Researcher: The target is a DUF4442 domain-containing protein from Solitalea, possibly just one domain of it: MKQLNNLINKAKGSPFNLWMLNQVLWRAIPFNSPHRFKITTVTDENVVITMPYIRRNLNHIKGLHACGLATLCEYTCGMQLMNVLGAANYRIIMKDLHMDYHFQGKTDVSVDFRFTPQDAAQINTELESTDAVFKTFKLPVFDSQKNHICTATVNWQIKKWDKVKTKI

The starting design is a 74-residue minibinder: SLDYSPEQHQEALEELRELVTEEEFEKAMELVEELKAKGISPPDIHAIVLAMIIAVNHGQDLTEVVEMIRNHFN

In silico complex, binder last:
């Protein structure tokens, strides 16, 4: 996990390291790999991930598959949370995911998810008085013509690893 | 894991060779030698070869990938 954060940090300043990050993540997350979700931007404050309009991502009427869009949003949210919180320090688990679909995806689509060090500091403060924090995020998805095609509402459980009790 | 051995590196090169044209493989090998000459460590070169395999399997053009890597280390 520490190695993932080191690679993410390198990717913030280098096209090569961003390319390398995507290759590593496609190997590390086999469920995501066939869909070619691609991190195009990662900063201290946001991440942008794209889902290409390719045959593997299509439903039977040639729109982007609803569950592929859901997976894109889960990945985008989780990636930025790990980027800012630090994967070695926090256990983050998606508690629930709700999708509102507005239009069919007929082009490449993207998600820009903002989560900042100030947001993380707030969570750290809350964790001083509880073992777990639950946070809800909204992720709008836009196509290449800036149409708002769907919105994910994602609830995440966040704990520090030293608060995760391994019973037995 | 990021374990490195000469045997694993050779296996990776053989895998890449099977995925691409001979011309593309020769260009990748030219890059590997350039990286060695620049002092890039054997484990890091191995990681780059593994990344090239992943990239080709995801439909990326190896010639373009090689040029992007070369430019980064220039």
């Amino acid at each position: 996990m520490k190695q993932l954060n080191n690679l993410i940090n390198k990717a913030k300043g280098s096209p090569f390291n961003l390319w390398m990050l995507n290759q590593v993540l496609w190997r590390a997350i086999p469920f995501n790999s066939p869909h070619r979700f691609k991190i195009t931007t990662v900063t201290d404050e946001n991440v942008v991930i794209t889902m290409p309009y390719i045959r593997r991502n299509l439903n039977h009427i040639k729109g982007l598959h609803a569950c592929g869009l859901a997976t894109l949003c889960e990945y985008t949210c989780g990636m930025q949370l790990m980027n800012v919180l630090g994967a070695a320090n926090y256990r983050i688990i998606m508690k629930d995911l709700h999708m509102d679909y507005h239009f069919q995806g007929k082009t490449d689509v993207s998600v820009d998810f903002r989560f900042t060090p100030q947001d993380a500091a707030q969570i750290n403060t809350e964790l001083e008085s509880t073992d777990a924090v639950f946070k809800t995020f909204k992720l709008p998805v836009f196509d290449s013509q800036k149409n708002h095609i769907c919105t994910a509402t994602v609830n995440w459980q966040i704990k520090k690893w030293d608060k995760v009790k391994t019973k037995i | 894991s990021l374990d490195y051995s000469p045997e694993q590196h050779q296996e990776a090169l053989e895998e890449l060779r099977e995925l691409v044209t001979e011309e593309e493989f020769e260009k990748a090998m030219e890059l590997v030698e350039e990286l060695k000459a620049k002092g890039i460590s054997p484990p890091d070169i191995h990681a780059i070869v593994l990344a090239m395999i992943i990239a080709v399997n995801h439909g990326q053009d190896l010639t373009e990938v090689v040029e992007m890597i070369r430019n980064h280390f220039n």

How does it sit on the target?

Modeller: It has no reliably predicted placement, so its contacts are unknown. Every structure and binding outcome here is computed rather than measured.

Researcher: Is His58 to Tyr, in the binder's third helix, a favourable change?

Modeller: No, it is predicted to be unfavourable. The ring grows, but neither version has a dependable pose to explain the decline.

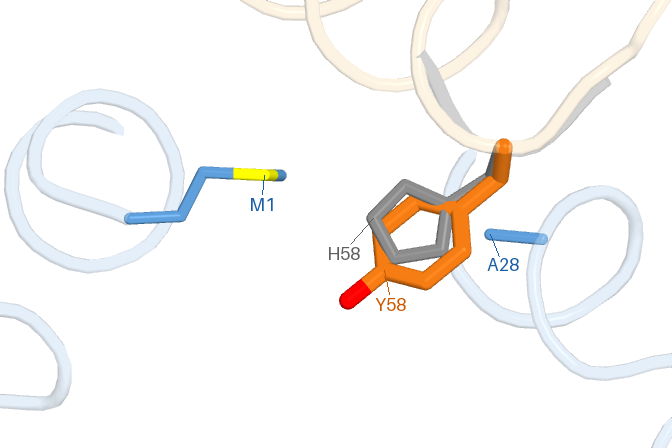
His58 to Tyr near target Met1 and Ala28, with the old binder overlaid on the new pose, the old side chain gray, the new orange and target residues blue. The close-ups each come from a single predicted structure, whose polar contacts are dashed; the text follows the consensus of the predictions, so the two can differ.

Researcher: True or false: His72 to Ile, in helix 4, strengthens binding.

Modeller: False; predicted binding gets weaker. A branched hydrocarbon replaces a polar ring, and the placement stays uncertain.

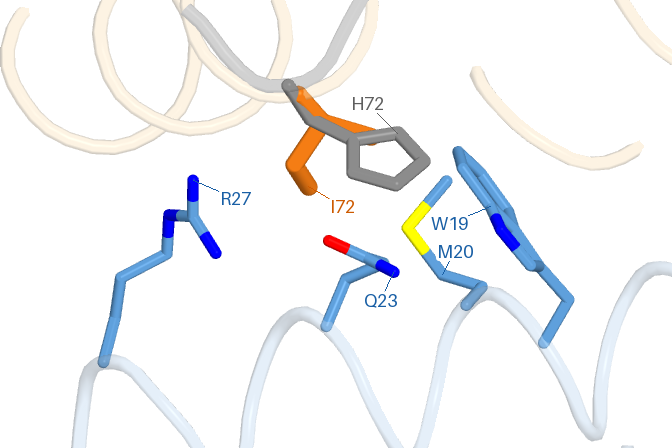
His72 to Ile, overlaid on the new pose near target Trp19, Met20, Gln23 and Arg27.

Researcher: Is the neighbouring change, Phe73 to Ile, likely to hurt?

Modeller: Yes, it is predicted to hurt. The position stays hydrophobic and loses its ring, with no trustworthy contacts to interpret.

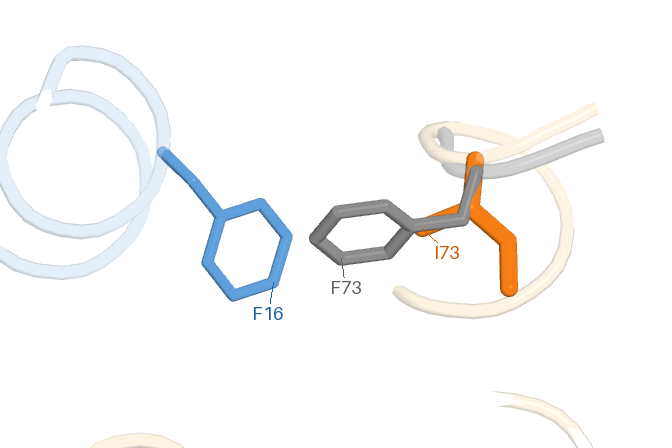
Phe73 to Ile, overlaid on the new pose near target Phe16.

Researcher: Would Ala55 to Tyr, in helix 3, make the binder better?

Modeller: Probably not; it models worse. The much larger side chain leaves the pose unresolved.

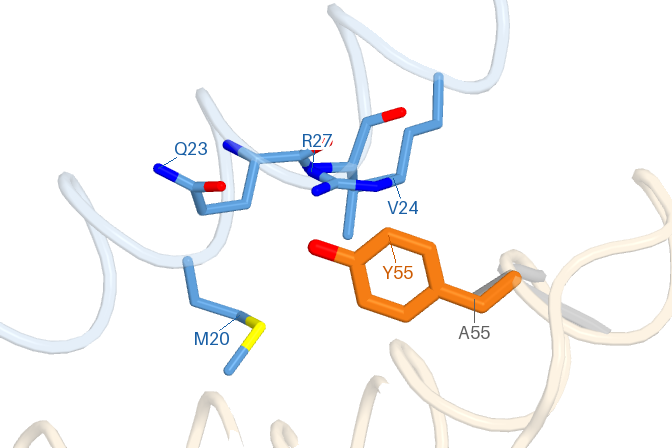
Ala55 to Tyr, overlaid on the new pose near target Met20, Gln23, Val24 and Arg27.

Researcher: With Ala51 to Val and His58 to Ile, should we expect improvement?

Modeller: No, expect a decline. Helix 3 becomes more hydrophobic without finding a clear placement. The start remains the best design so far.

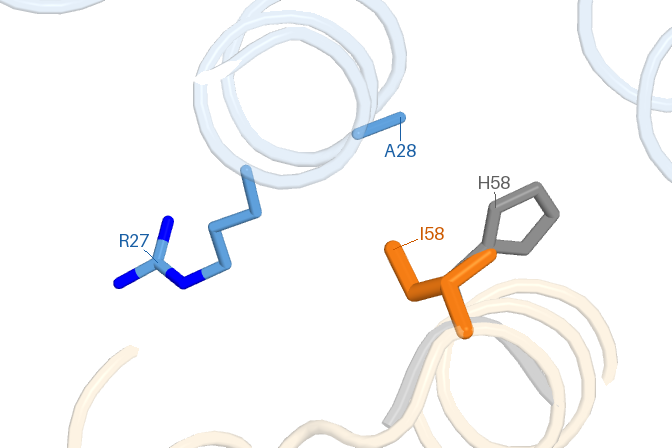
His58 to Ile, overlaid on the new pose near target Arg27 and Ala28.

Researcher: Does Ile54 to Ser, in helix 3, weaken binding?

Modeller: No, it greatly strengthens predicted binding. The binder now has a defined pose, with Ser54 packing against and hydrogen-bonding to Gln23 on a target helix. A small hydroxyl side chain plausibly suits that amide better than bulky isoleucine, whose side chain cannot hydrogen-bond. Ser54 is carried forward.

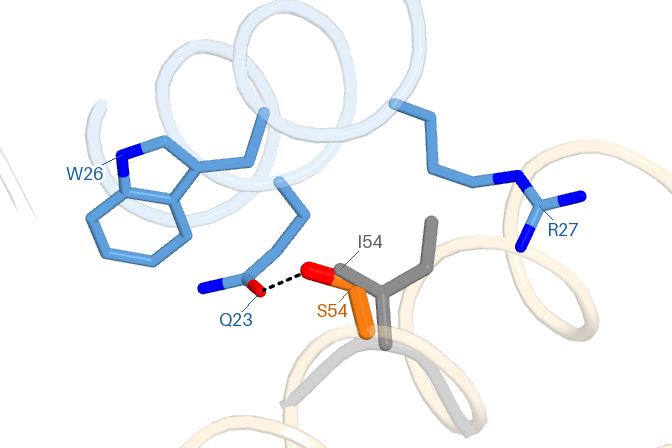
Ile54 to Ser beside target Gln23, Trp26 and Arg27.

Researcher: Is Glu15 to Asp, in helix 1, favourable together with Leu50 to Lys, in helix 3?

Modeller: No, the prediction is strongly unfavourable. Beforehand, Leu50 rests against target Arg27 and Glu15 grazes it; afterwards the pose is uncertain. Lysine may repel the arginine, and the shorter acid may reach it less well, but their effects can't be separated.

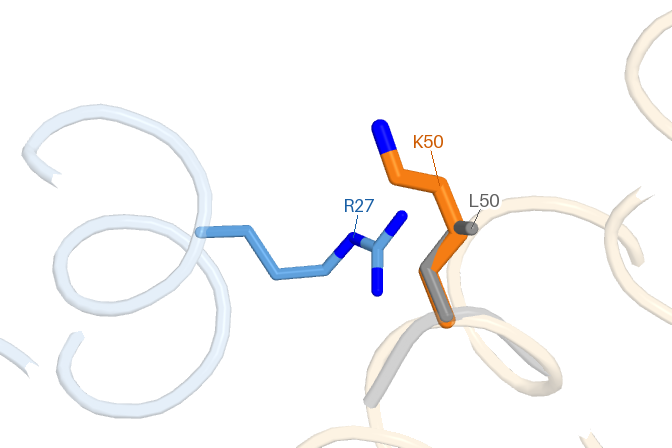
Leu50 to Lys, overlaid on the earlier pose beside target Arg27.

Researcher: True or false: Ala51 to Leu with His72 to Val strengthens binding.

Modeller: False; modelled binding gets far weaker. Ala51 nestles against target Trp19, Met20 and Gln23, and His72 against target Phe16, whereas the variant has no clear placement. Leucine may crowd a snug site, or valine may lose useful ring packing.

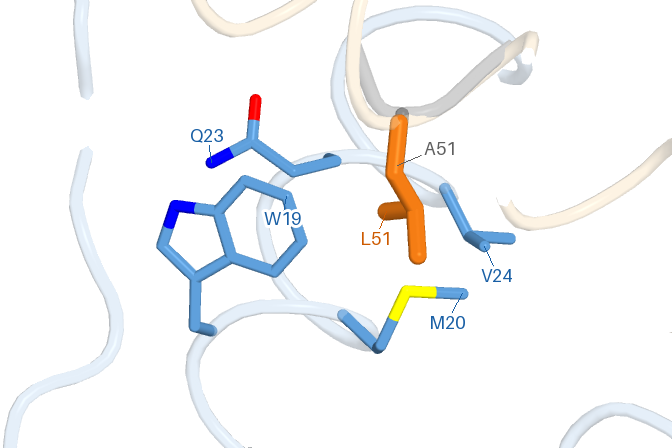
Ala51 to Leu, overlaid on the earlier pose beside target Trp19, Met20, Gln23 and Val24.

Researcher: Is Ile48 to His, in helix 3, likely to hurt?

Modeller: No, it is predicted to help. Both side chains lie against target Met20. Elsewhere, binder Leu2 gains contact with target Ala28, while binder Met68 and Phe73 leave target Phe16. These shifts don't clearly explain the gain. His48 joins Ser54 in the best design so far.

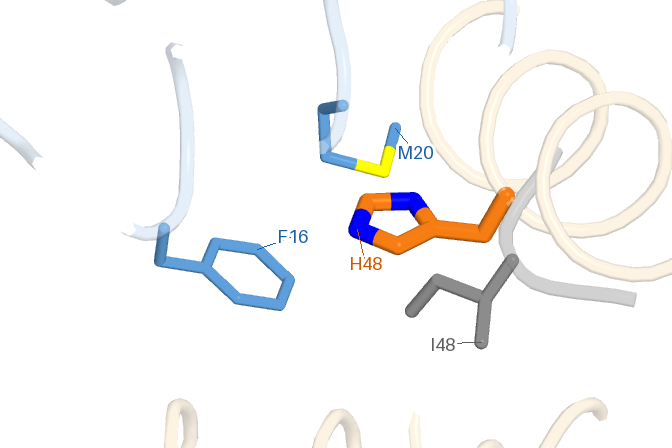
Ile48 to His beside target Phe16 and Met20.

Researcher: Would Val32 to Ile with Pro43 to Glu make the binder better?

Modeller: Probably not; the prediction looks unchanged. Position 32, in helix 2, makes no consistent target contact, and position 43, in helix 3, only brushes target Gln3 either way. Neither change is kept.

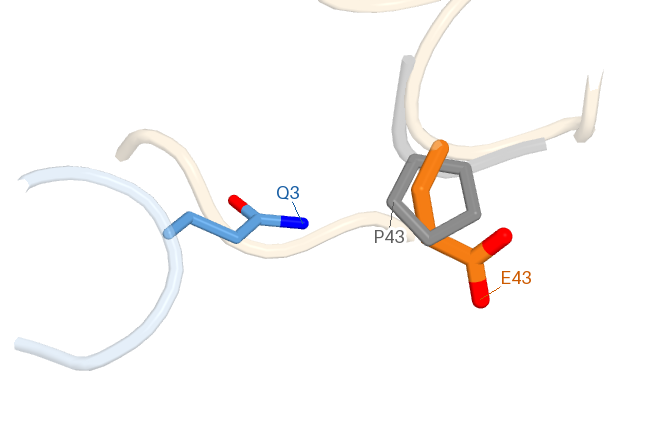
Pro43 to Glu beside target Gln3.

Researcher: With Leu50 to Tyr and His58 to Thr, should we expect improvement?

Modeller: No, expect a steep decline. Tyr50 keeps the packing against target Arg27. Thr58 still meets target Trp26 and Arg36, with its backbone bonded to the latter, but lacks histidine's hydrogen bonds to the side chain and backbone of target Ser33. Threonine may be too short, though Tyr50 could contribute, and binder Leu2 also loses target Ala28.

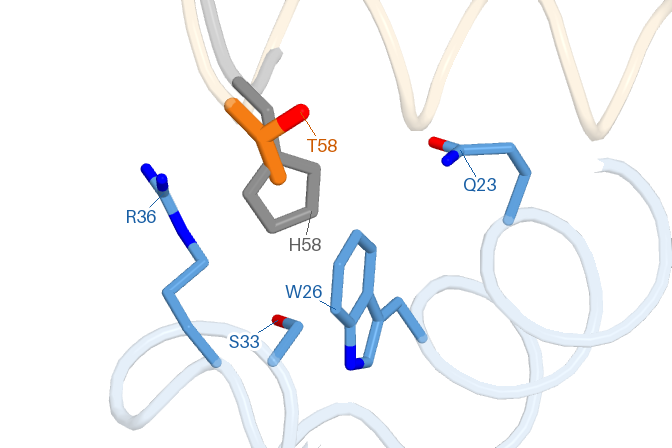
His58 to Thr beside target Gln23, Trp26, Ser33 and Arg36.

Researcher: Does Ala51 to Leu with His58 to Asp weaken binding?

Modeller: Yes, predicted binding falls sharply, and the pose becomes unreliable. Leucine may again crowd the target helix, while aspartate has no ring to lay against target Trp26. Either could be responsible.

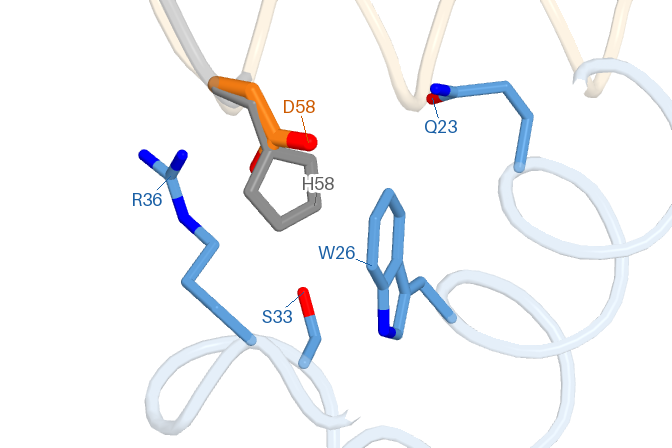
His58 to Asp, overlaid on the earlier pose beside target Trp26, Ser33 and Arg36.

Researcher: Is Asp3 to Asn, in the binder's N-terminal loop, favourable?

Modeller: It is predicted to be neutral. A faint contact with target Met1 disappears, while binder Gln60 gains a hydrogen bond to target Trp19 and binder Met68 regains target Phe16. Added contacts need not improve a design, and Asp3 stays.

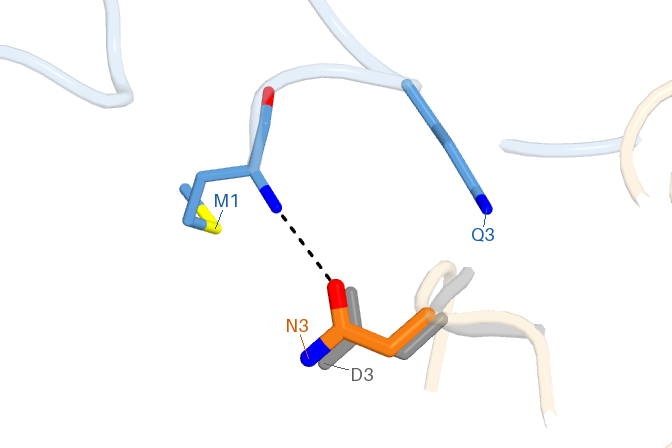
Asp3 to Asn near target Met1 and Gln3.

Researcher: True or false: Gln60 to Glu, in a loop, with His72 to Trp strengthens binding.

Modeller: False; computed binding gets much weaker. Gln60 only skims target Trp19 and Gln23, whereas Glu60 hydrogen-bonds to that glutamine. Trp72 keeps target Phe16 and adds target Ser14. However, binder His58 loses its backbone hydrogen bond to target Arg36, which may account for part of the drop.

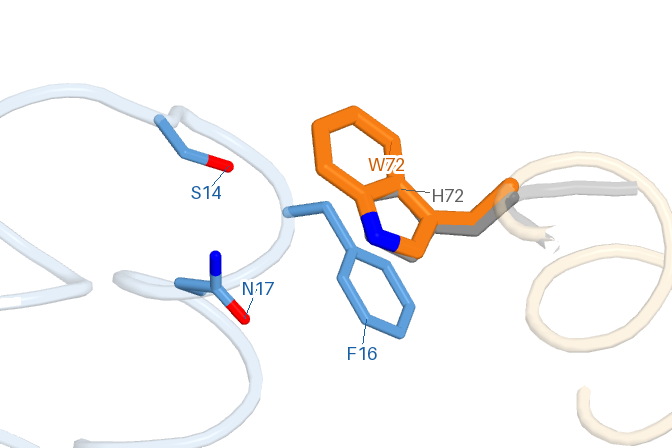
His72 to Trp beside target Ser14, Phe16 and Asn17.

Researcher: Is His58 to Tyr likely to hurt, now that Ser54 and His48 are present?

Modeller: Yes, it is expected to hurt. Tyrosine contacts target Ser33 and Arg36 and hydrogen-bonds to the serine. It loses the packing against target Trp26 and the bonds to Arg36 and the Ser33 backbone. Histidine's compact ring seems to fit this polar site better.

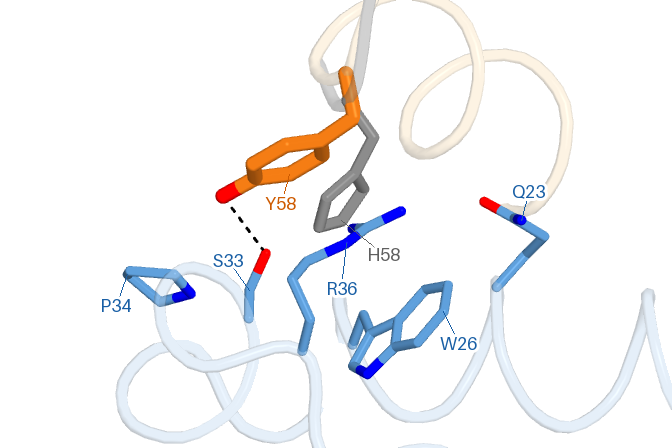
His58 to Tyr beside target Trp26, Ser33, Pro34 and Arg36.

Researcher: Would Ser54 to Asp with His58 to Glu make the binder better?

Modeller: Probably not; it models far worse, with no settled pose. The residues bonding to target Gln23 and Ser33 both become acids, which may be costly to bury despite the target's nearby arginines.

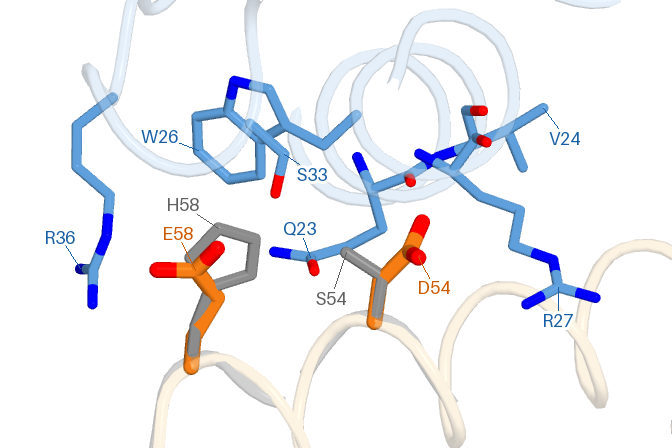
Ser54 to Asp and His58 to Glu, overlaid on the earlier pose beside target Gln23, Trp26, Arg27, Ser33 and Arg36.

Researcher: With Asp3 to Glu and Ala47 to Leu, should we expect improvement?

Modeller: Yes, improvement is expected. In helix 3, Ala47 scarcely reaches target Met20 and Val24, whereas leucine packs against that valine. Position 3 still only grazes target Met1. Binder Pro43 settles against target Gln3, and binder Asp44 loses its salt bridge to target Lys10. Fuller hydrophobic packing is a plausible reason, but neither change is isolated. Both are carried forward.

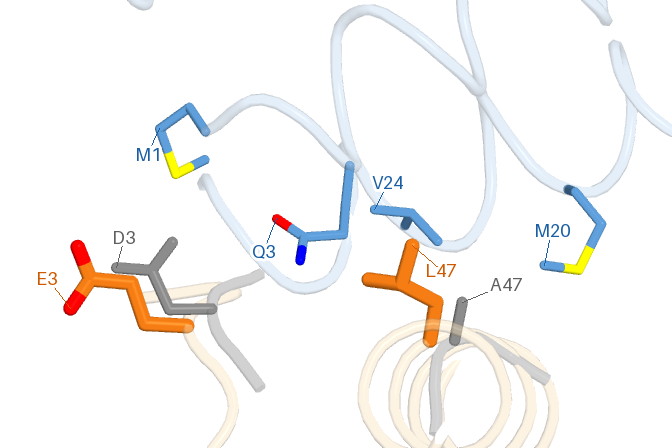
Ala47 to Leu and Asp3 to Glu near target Met1, Gln3, Met20 and Val24.

Researcher: Does Val65 to Ile, in helix 4, weaken binding?

Modeller: No, predicted binding looks unaffected. Both residues lean on target Trp19, and the extra carbon finds no new partner. Val65 stays.

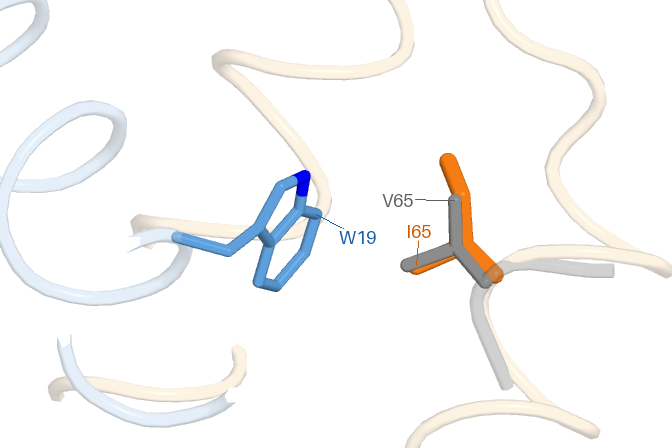
Val65 to Ile beside target Trp19.

Researcher: Which design is best overall?

Modeller: The one combining Ile54 to Ser, Ile48 to His, Asp3 to Glu and Ala47 to Leu: SLEYSPEQHQEALEELRELVTEEEFEKAMELVEELKAKGISPPDIHLHVLAMISAVNHGQDLTEVVEMIRNHFN

It has a confidently modelled interface and is predicted to bind far better than the start.

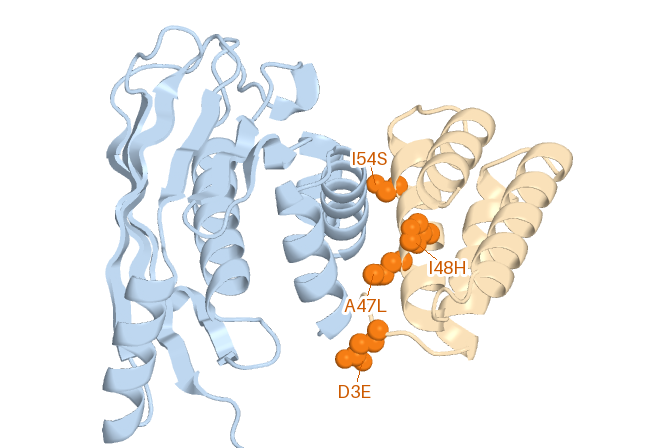
The final complex, with the target pale blue, the binder pale orange and side chains that differ from the start as orange spheres.

Researcher: What does this target want from a binder?

Modeller: The predictions favour an interface carried by helix 3. They prefer a small hydrogen-bonding residue, serine, at 54 against target Gln23, and histidine at 58 among target Trp26, Ser33 and Arg36. Small alanines at 51 and 55 lie against target Trp19, while binder Leu47, His48 and Leu50 cover target Val24, Met20 and Arg27 respectively.

Around that core, binder Glu15 forms a salt bridge with target Arg27, and binder Leu2 meets target Leu4, Val24 and Ala28. Helix 4 covers two aromatic rings, with Val65 and Met68 on target Trp19, and Ile69 and His72 on target Phe16. Isoleucine serves about as well at 65.

The predictions argue against isoleucine at 54 and against replacing His58. Judging only from paired changes, they also discourage extra bulk at 51, lysine or tyrosine at 50, acids at 54 or 60, and valine or tryptophan at 72.